# Side-chain replacements in a minibinder against an ATP-binding cassette domain

The starting design was a 73-residue minibinder with a strand and two helices, set against an ATP-binding cassette domain-containing protein from Muribaculaceae.

Target: MEIAFICERTARIDGSILENVVVNCNNYDESRLIKCVEIASIRREIESLPKSYDTILSHSNMCLSKGQIQRILIARAIYKDADIYLFDEIINCLGEQMGNDIIEKIDLFLKEKTRIYTTHRHQILKNSDYIYYLQDGYVSDLGTYEELHKRSRL

Starting design: RKPPPRKLVFPDEGEMLLSIKIPAKDPAAKRFLSSKPSRAQAIASIMHDLRGNDGDVDLSDEDEKALREFLSQ

Predicted starting complex, target first:
Amino acid sequence: MEIAFICERTARIDGSILENVVVNCNNYDESRLIKCVEIASIRREIESLPKSYDTILSHSNMCLSKGQIQRILIARAIYKDADIYLFDEIINCLGEQMGNDIIEKIDLFLKEKTRIYTTHRHQILKNSDYIYYLQDGYVSDLGTYEELHKRSRL
Amino acid sequence: RKPPPRKLVFPDEGEMLLSIKIPAKDPAAKRFLSSKPSRAQAIASIMHDLRGNDGDVDLSDEDEKALREFLSQ
Repeated sequence: MEIAFICERTARIDGSILENVVVNCNNYDESRLIKCVEIASIRREIESLPKSYDTILSHSNMCLSKGQIQRILIARAIYKDADIYLFDEIINCLGEQMGNDIIEKIDLFLKEKTRIYTTHRHQILKNSDYIYYLQDGYVSDLGTYEELHKRSRL
Repeated sequence: RKPPPRKLVFPDEGEMLLSIKIPAKDPAAKRFLSSKPSRAQAIASIMHDLRGNDGDVDLSDEDEKALREFLSQ
């Protein structure tokens, strides 16, 4: 089973932007790379850098904002051809409009994959096939957005 | 050495909302989601533990089985 996971808290990011998005820089799908950075709304920013995808990211040389780094990590997660995608509060550090646009594009790109989001964003919750509401580690309610909203869980 | 199997652990205090989106071409999966709340608790535990990960996803056999069961309903 192949699993893609990303959370708001940034994992270690070392090496080039290309190395952070693809697994094998010597054998990768260029059209998929471009699609993924477009979905993550980061393509223009990468390509405007002097070294573009070869730009080196390191802990000591952060030429990109937290939101830009998060979007590169989103591209990494969706570039992976996984069976299930686990998205843990992945747009919290992004503006509302940009975050909602990115989720819409992810959902279209991954429409034939299972996606599980942790989120408090109503746009994500409204478009869910099902929602689990957990309190203190236990499922205490479940249903569609409309059902949970009617019960004042949302 | 292989790490010990992850036990199901309760997440931190507070609320969590899991939004599930299933494959567009698999309508039978919708009926399935409503019947197995214990699997959602396993998924939430896995995601909570993954937050502490600094690198690649490395699931125990038990965690991989839990996810596989979630997908294969």

The binder's strand, residues 15 to 21, ran between target segments 115–119 and 129–134, making backbone hydrogen bonds to both. Its helices covered a largely hydrophobic target surface that included Ile3, Phe5, Leu86, Ile116 and Tyr132.

All structures and binding outcomes here were computed, not measured. Each candidate was made from, and compared with, the best design so far, called the template.

## Met47Phe

Binder Met47, in the first helix, lay against target Leu86, Asp88 and Thr118. With phenylalanine there, the candidate was a better predicted binder and became the template. The ring kept those neighbours and also reached target Phe5 and Ile116, probably filling the hydrophobic space more completely.

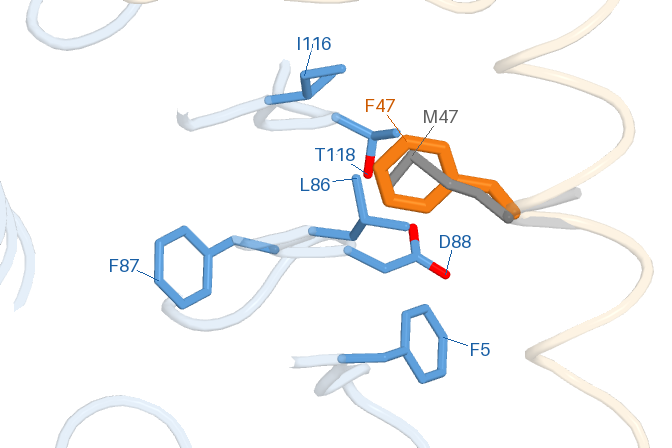
Met47Phe near target Phe5, Leu86, Ile116 and Thr118, with the old side chain gray, the new one orange and target residues blue. Throughout, dashed lines are the polar contacts of just the one model drawn; the text goes by what most predictions agree on, which may be fewer bonds.

## Leu17Phe + Leu50Ala

On the binder's strand, Leu17 touched target Leu125, Tyr133 and Leu154, while helical Leu50 met target Phe5. The pair left predicted binding essentially unchanged, and the template stayed. Phe17 added target His120 and Ile131, and Ala50 still reached Phe5. Their separate effects could not be told apart.

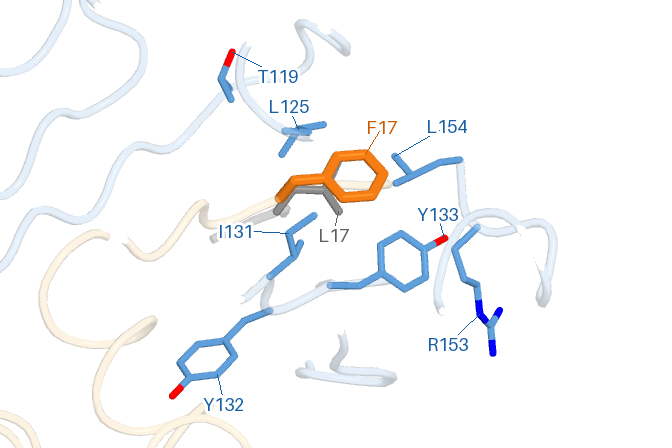
Leu17Phe with target Leu125, Ile131, Tyr133 and Leu154.

## Met16Ile

Binder Met16 made a backbone hydrogen bond to target Leu134. Isoleucine gave a far poorer predicted binder. The bond survived, so the contacts do not explain the drop, though a β-branched side chain may fit this spot badly.

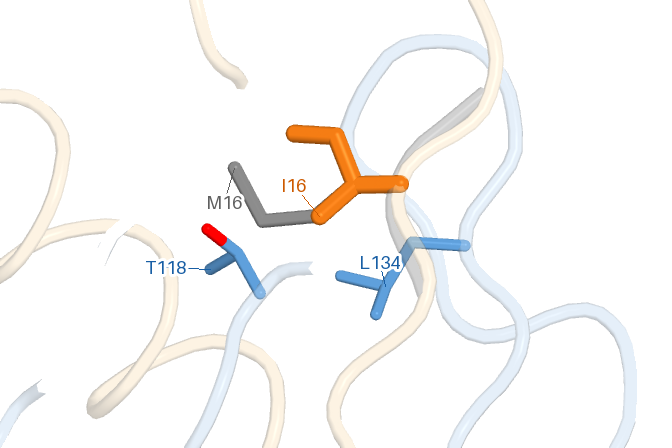
Met16Ile beside target Thr118 and Leu134.

## Glu15Gln + Lys21Arg

Binder Glu15 hydrogen-bonded to target Tyr133, and Lys21 lay along target Tyr117 and formed a salt bridge with Asp107. This candidate was a poorer predicted binder. Both polar links persisted, and Arg21 added hydrogen bonds to the target backbone at Ile124 and Asn127. Neither replacement could be singled out as the cause.

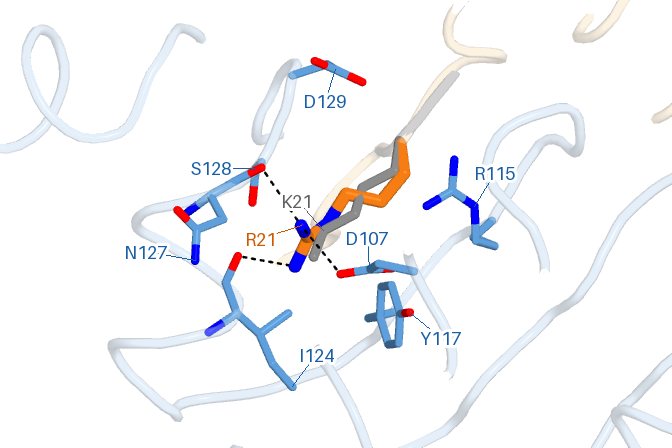
Lys21Arg among target Asp107, Tyr117, Ile124 and Asn127.

## Arg51Phe

Arg51, in the binder's first helix, formed a salt bridge with target Asp88. Replacing it made a much poorer predicted binder. The new residue could not be placed reliably, but phenylalanine cannot pair with a carboxylate, so the lost bridge is a plausible cause.

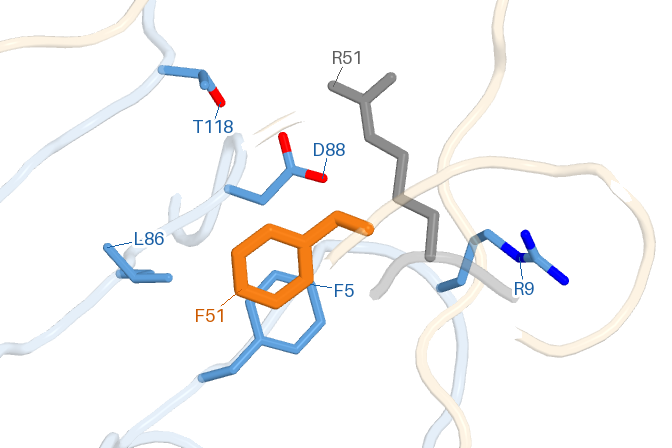
Arg51Phe, laid onto the earlier design's pose, near target Phe5, Arg9 and Asp88.

## Leu59Tyr

From a binder loop, Leu59 rested against target Ile3. The tyrosine candidate was a far poorer predicted binder. It still touched Ile3, but binder Ala24 and Lys25 lost their hold on target Lys111 and Glu112. The larger ring may have shifted how the binder sat.

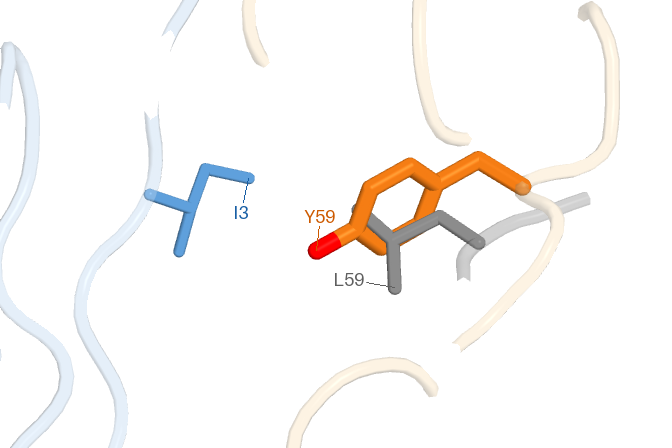
Leu59Tyr next to target Ile3.

## Lys7Pro + Ile22Leu

Binder Lys7 had no lasting target contact, and Ile22, just past the strand, touched target Asp129 and bonded to it through its backbone. Together the replacements produced a better predicted binder, and both were carried forward. Pro7 stayed clear of the target, and Leu22 kept only the backbone bond. Proline might have stiffened the N-terminal loop, but the contacts offer no clear explanation.

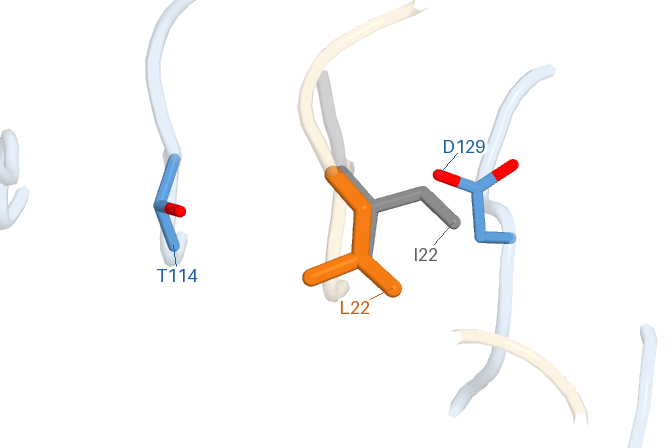
Ile22Leu near target Thr114 and Asp129.

## Phe70Leu

In the binder's second helix, Phe70 sat against target Ile116 and Tyr132. Leucine made for a poorer predicted binder. It held no persistent contact with the target, suggesting that the ring's reach was needed.

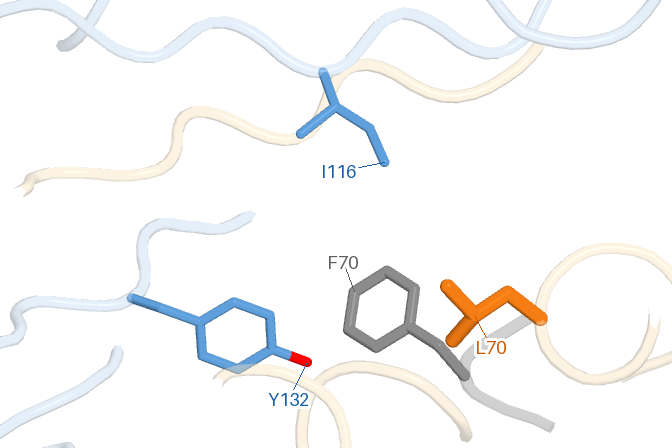
Phe70Leu opposite target Ile116 and Tyr132.

## Ser34Arg + Arg51Phe

Binder Ser34 touched target Tyr130, and Arg51 paired with target Asp88 while lying close to the like-charged Arg9. The result was a much poorer predicted binder. Arg34 found no stable partner, whereas Phe51 contacted target Phe5, Ile6, Cys7 and Asp88 and made a backbone hydrogen bond to Arg9. As with Arg51Phe alone, losing the salt bridge may have been costly, though Arg34 could have contributed.

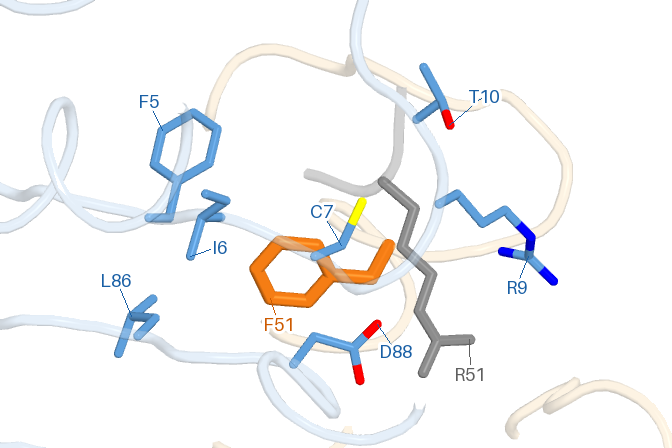
Arg51Phe with target Phe5, Ile6, Cys7, Arg9 and Asp88.

## Lys2Pro + Leu17Phe

Binder Lys2 made no regular contact, and Leu17 now touched target His120 as well as Leu125, Tyr133 and Leu154. The combination was a poorer predicted binder. Pro2 remained off the interface, and Phe17 added target Arg153, so no lost contact at either site accounted for the result.

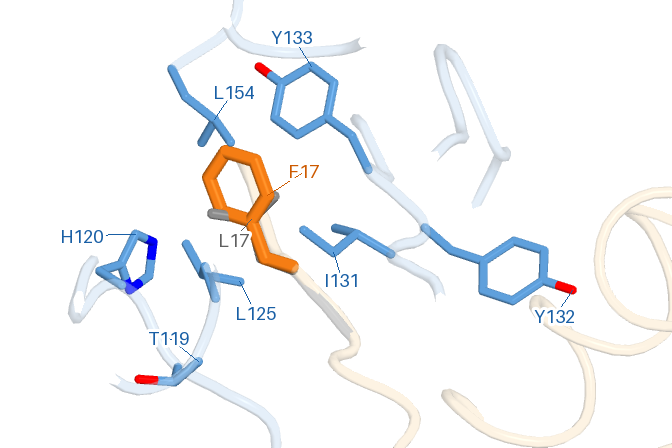
Leu17Phe among target His120, Leu125, Tyr133 and Leu154.

## Met16Ile on the updated template

Here binder Met16 touched target Thr118 besides bonding to the Leu134 backbone. Isoleucine again yielded a poorer predicted binder. It kept the bond but lost Thr118. Both results at this position would fit a preference for a long, unbranched side chain.

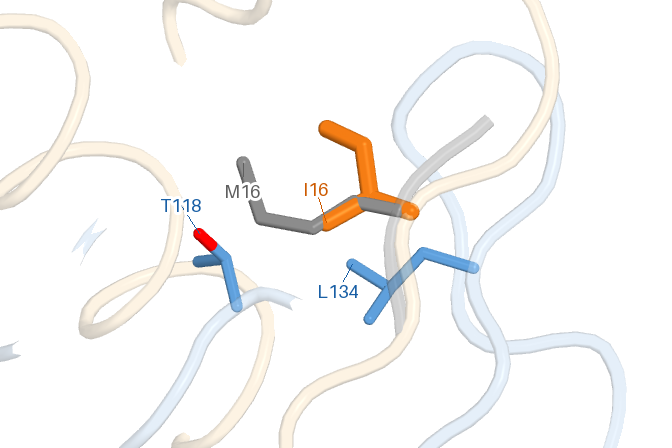
Met16Ile alongside target Thr118 and Leu134.

## Leu17Phe + Leu50Ala on the updated template

Binder Leu17 sat among target His120, Leu125, Tyr133 and Leu154, and Leu50 against target Phe5. This time the pair made a far poorer predicted binder. Phe17 added target Ile131 and Ala50 retained Phe5, much as before. The different outcome suggests that the rest of the binder mattered, in a way these contacts did not reveal.

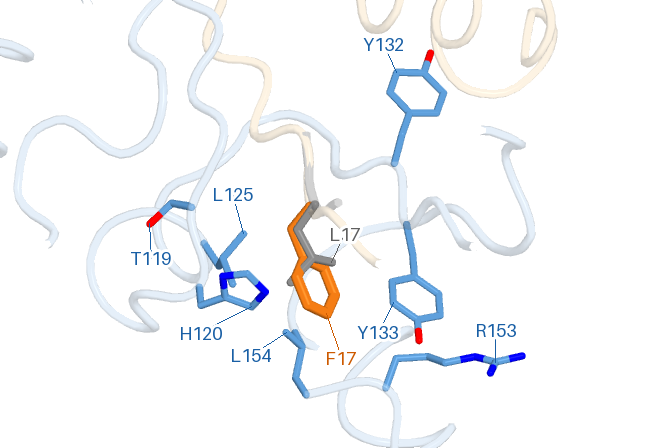
Leu17Phe near target His120, Leu125, Arg153 and Leu154.

## Leu17Phe

Binder Leu17, with the same neighbours, was next replaced alone. That candidate was a poorer predicted binder. The ring gained target Ile131, but a wider reach need not mean a better fit, and no Phe17 candidate had improved on its template. The steeper fall with Leu50Ala included suggests that leucine's bulk at position 50 helped on this template.

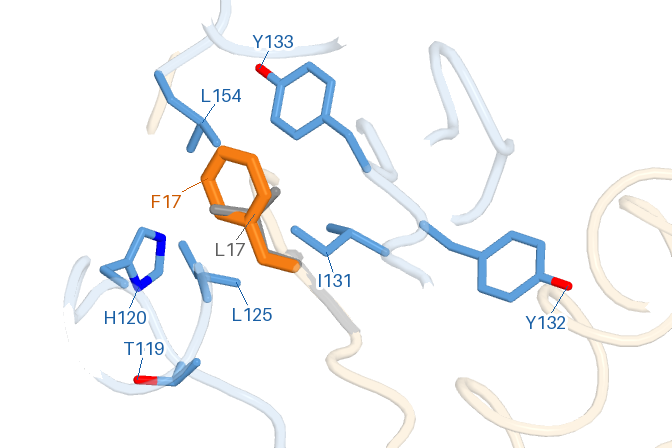
Leu17Phe beside target Leu125, Ile131 and Tyr133.

## Leu17Ile + Gln41Trp

Binder Leu17 reached as far as target Leu154, while Gln41 touched target Tyr138 and Val139 and hydrogen-bonded to the Val139 backbone. A poorer predicted binder resulted. Ile17 lost Leu154, and Trp41 touched only target Gly137. Either loss could have mattered.

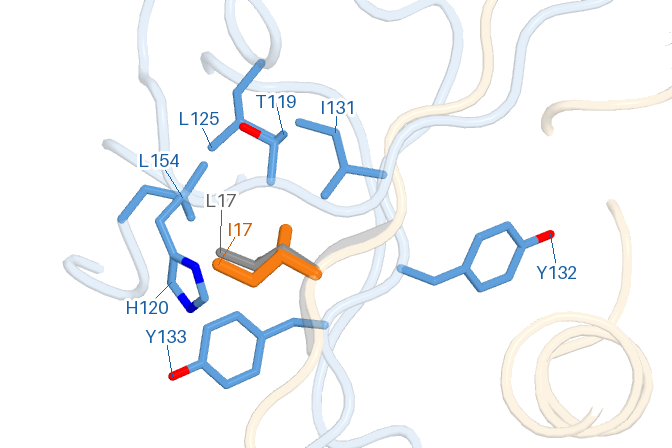
Leu17Ile with target His120, Leu125, Tyr133 and Leu154.

## Gln41Trp

Binder Gln41, lying against target Tyr138 and bonded to Val139, was then replaced by itself. This too was a poorer predicted binder. Tryptophan only grazed target Leu134, Gly137 and Val139, apparently giving up a well-placed hydrogen bond for little packing.

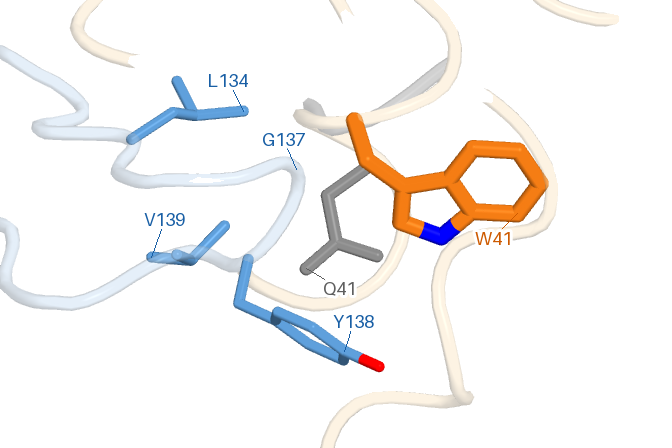
Gln41Trp near target Leu134, Gly137, Tyr138 and Val139.

## Gly14Pro + Ser34Ala

Binder Gly14 made a backbone hydrogen bond to target Asp136, and Ser34 touched target Tyr130. With both replaced, the design was a poorer predicted binder. Both contacts remained. Proline may have constrained the entry to the strand, but its effect was not isolated.

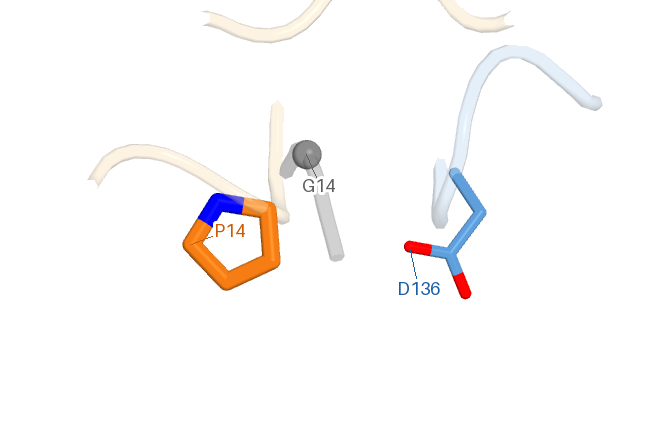
Gly14Pro beside target Asp136.

## Asp12Leu + Pro37Ala

Binder Asp12 had no consistent partner, and Pro37, in the first helix, touched target Val139 and Leu142. The candidate proved a better predicted binder, and both replacements were kept. Leu12 lay against target Gly137 and made a backbone hydrogen bond to it, while Ala37 retained only Val139. Removing a negative charge near target Asp136 may have let the loop settle, or alanine may have suited the helix better.

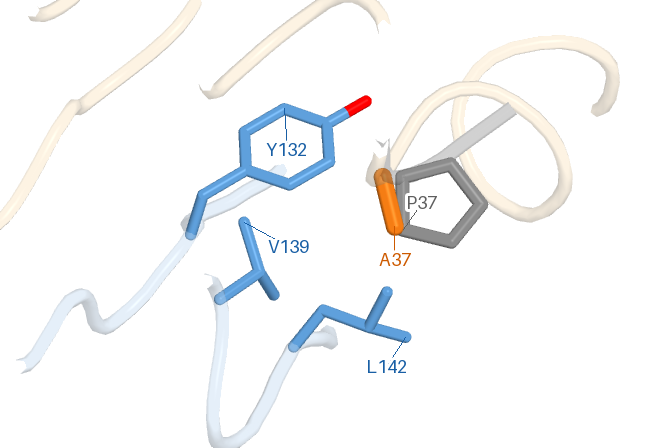
Pro37Ala with target Tyr132, Val139 and Leu142.

## The final design

That last candidate was the best overall, carrying Lys7Pro + Asp12Leu + Ile22Leu + Pro37Ala + Met47Phe. It was a far better predicted binder than the start, with a confidently modelled interface in which binder Asp56 also formed salt bridges with target Arg76 and Lys80.

Final design: RKPPPRPLVFPLEGEMLLSIKLPAKDPAAKRFLSSKASRAQAIASIFHDLRGNDGDVDLSDEDEKALREFLSQ

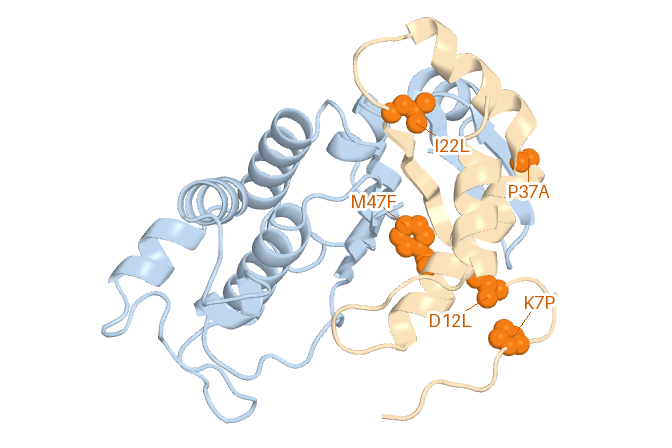
The final complex, with the target pale blue, the binder pale orange and side chains differing from the start shown as orange spheres.

## What this target wants from a binder

The predictions favor a strand hydrogen-bonded to the target on both sides, with unbranched methionine at binder position 16 and leucine at 17, facing target Leu125, Tyr133 and Leu154. Over the hydrophobic surface around target Ile116 they favor phenylalanine at binder positions 47 and 70, with leucine at 59 against target Ile3 and probably at 50 against Phe5. The polar partners to keep are binder Arg51 for target Asp88 and binder Gln41 for the target backbone at Val139. Binder Pro7 with Leu22, and Leu12 with Ala37, are supported only as pairs.

The predictions argue against isoleucine at binder position 16, a smaller side chain at 70, and aromatic rings at 17, 41, 51 or 59. Added bulk helped at position 47, where hydrophobic space seemed available, but elsewhere extra contacts often came without any gain in predicted binding.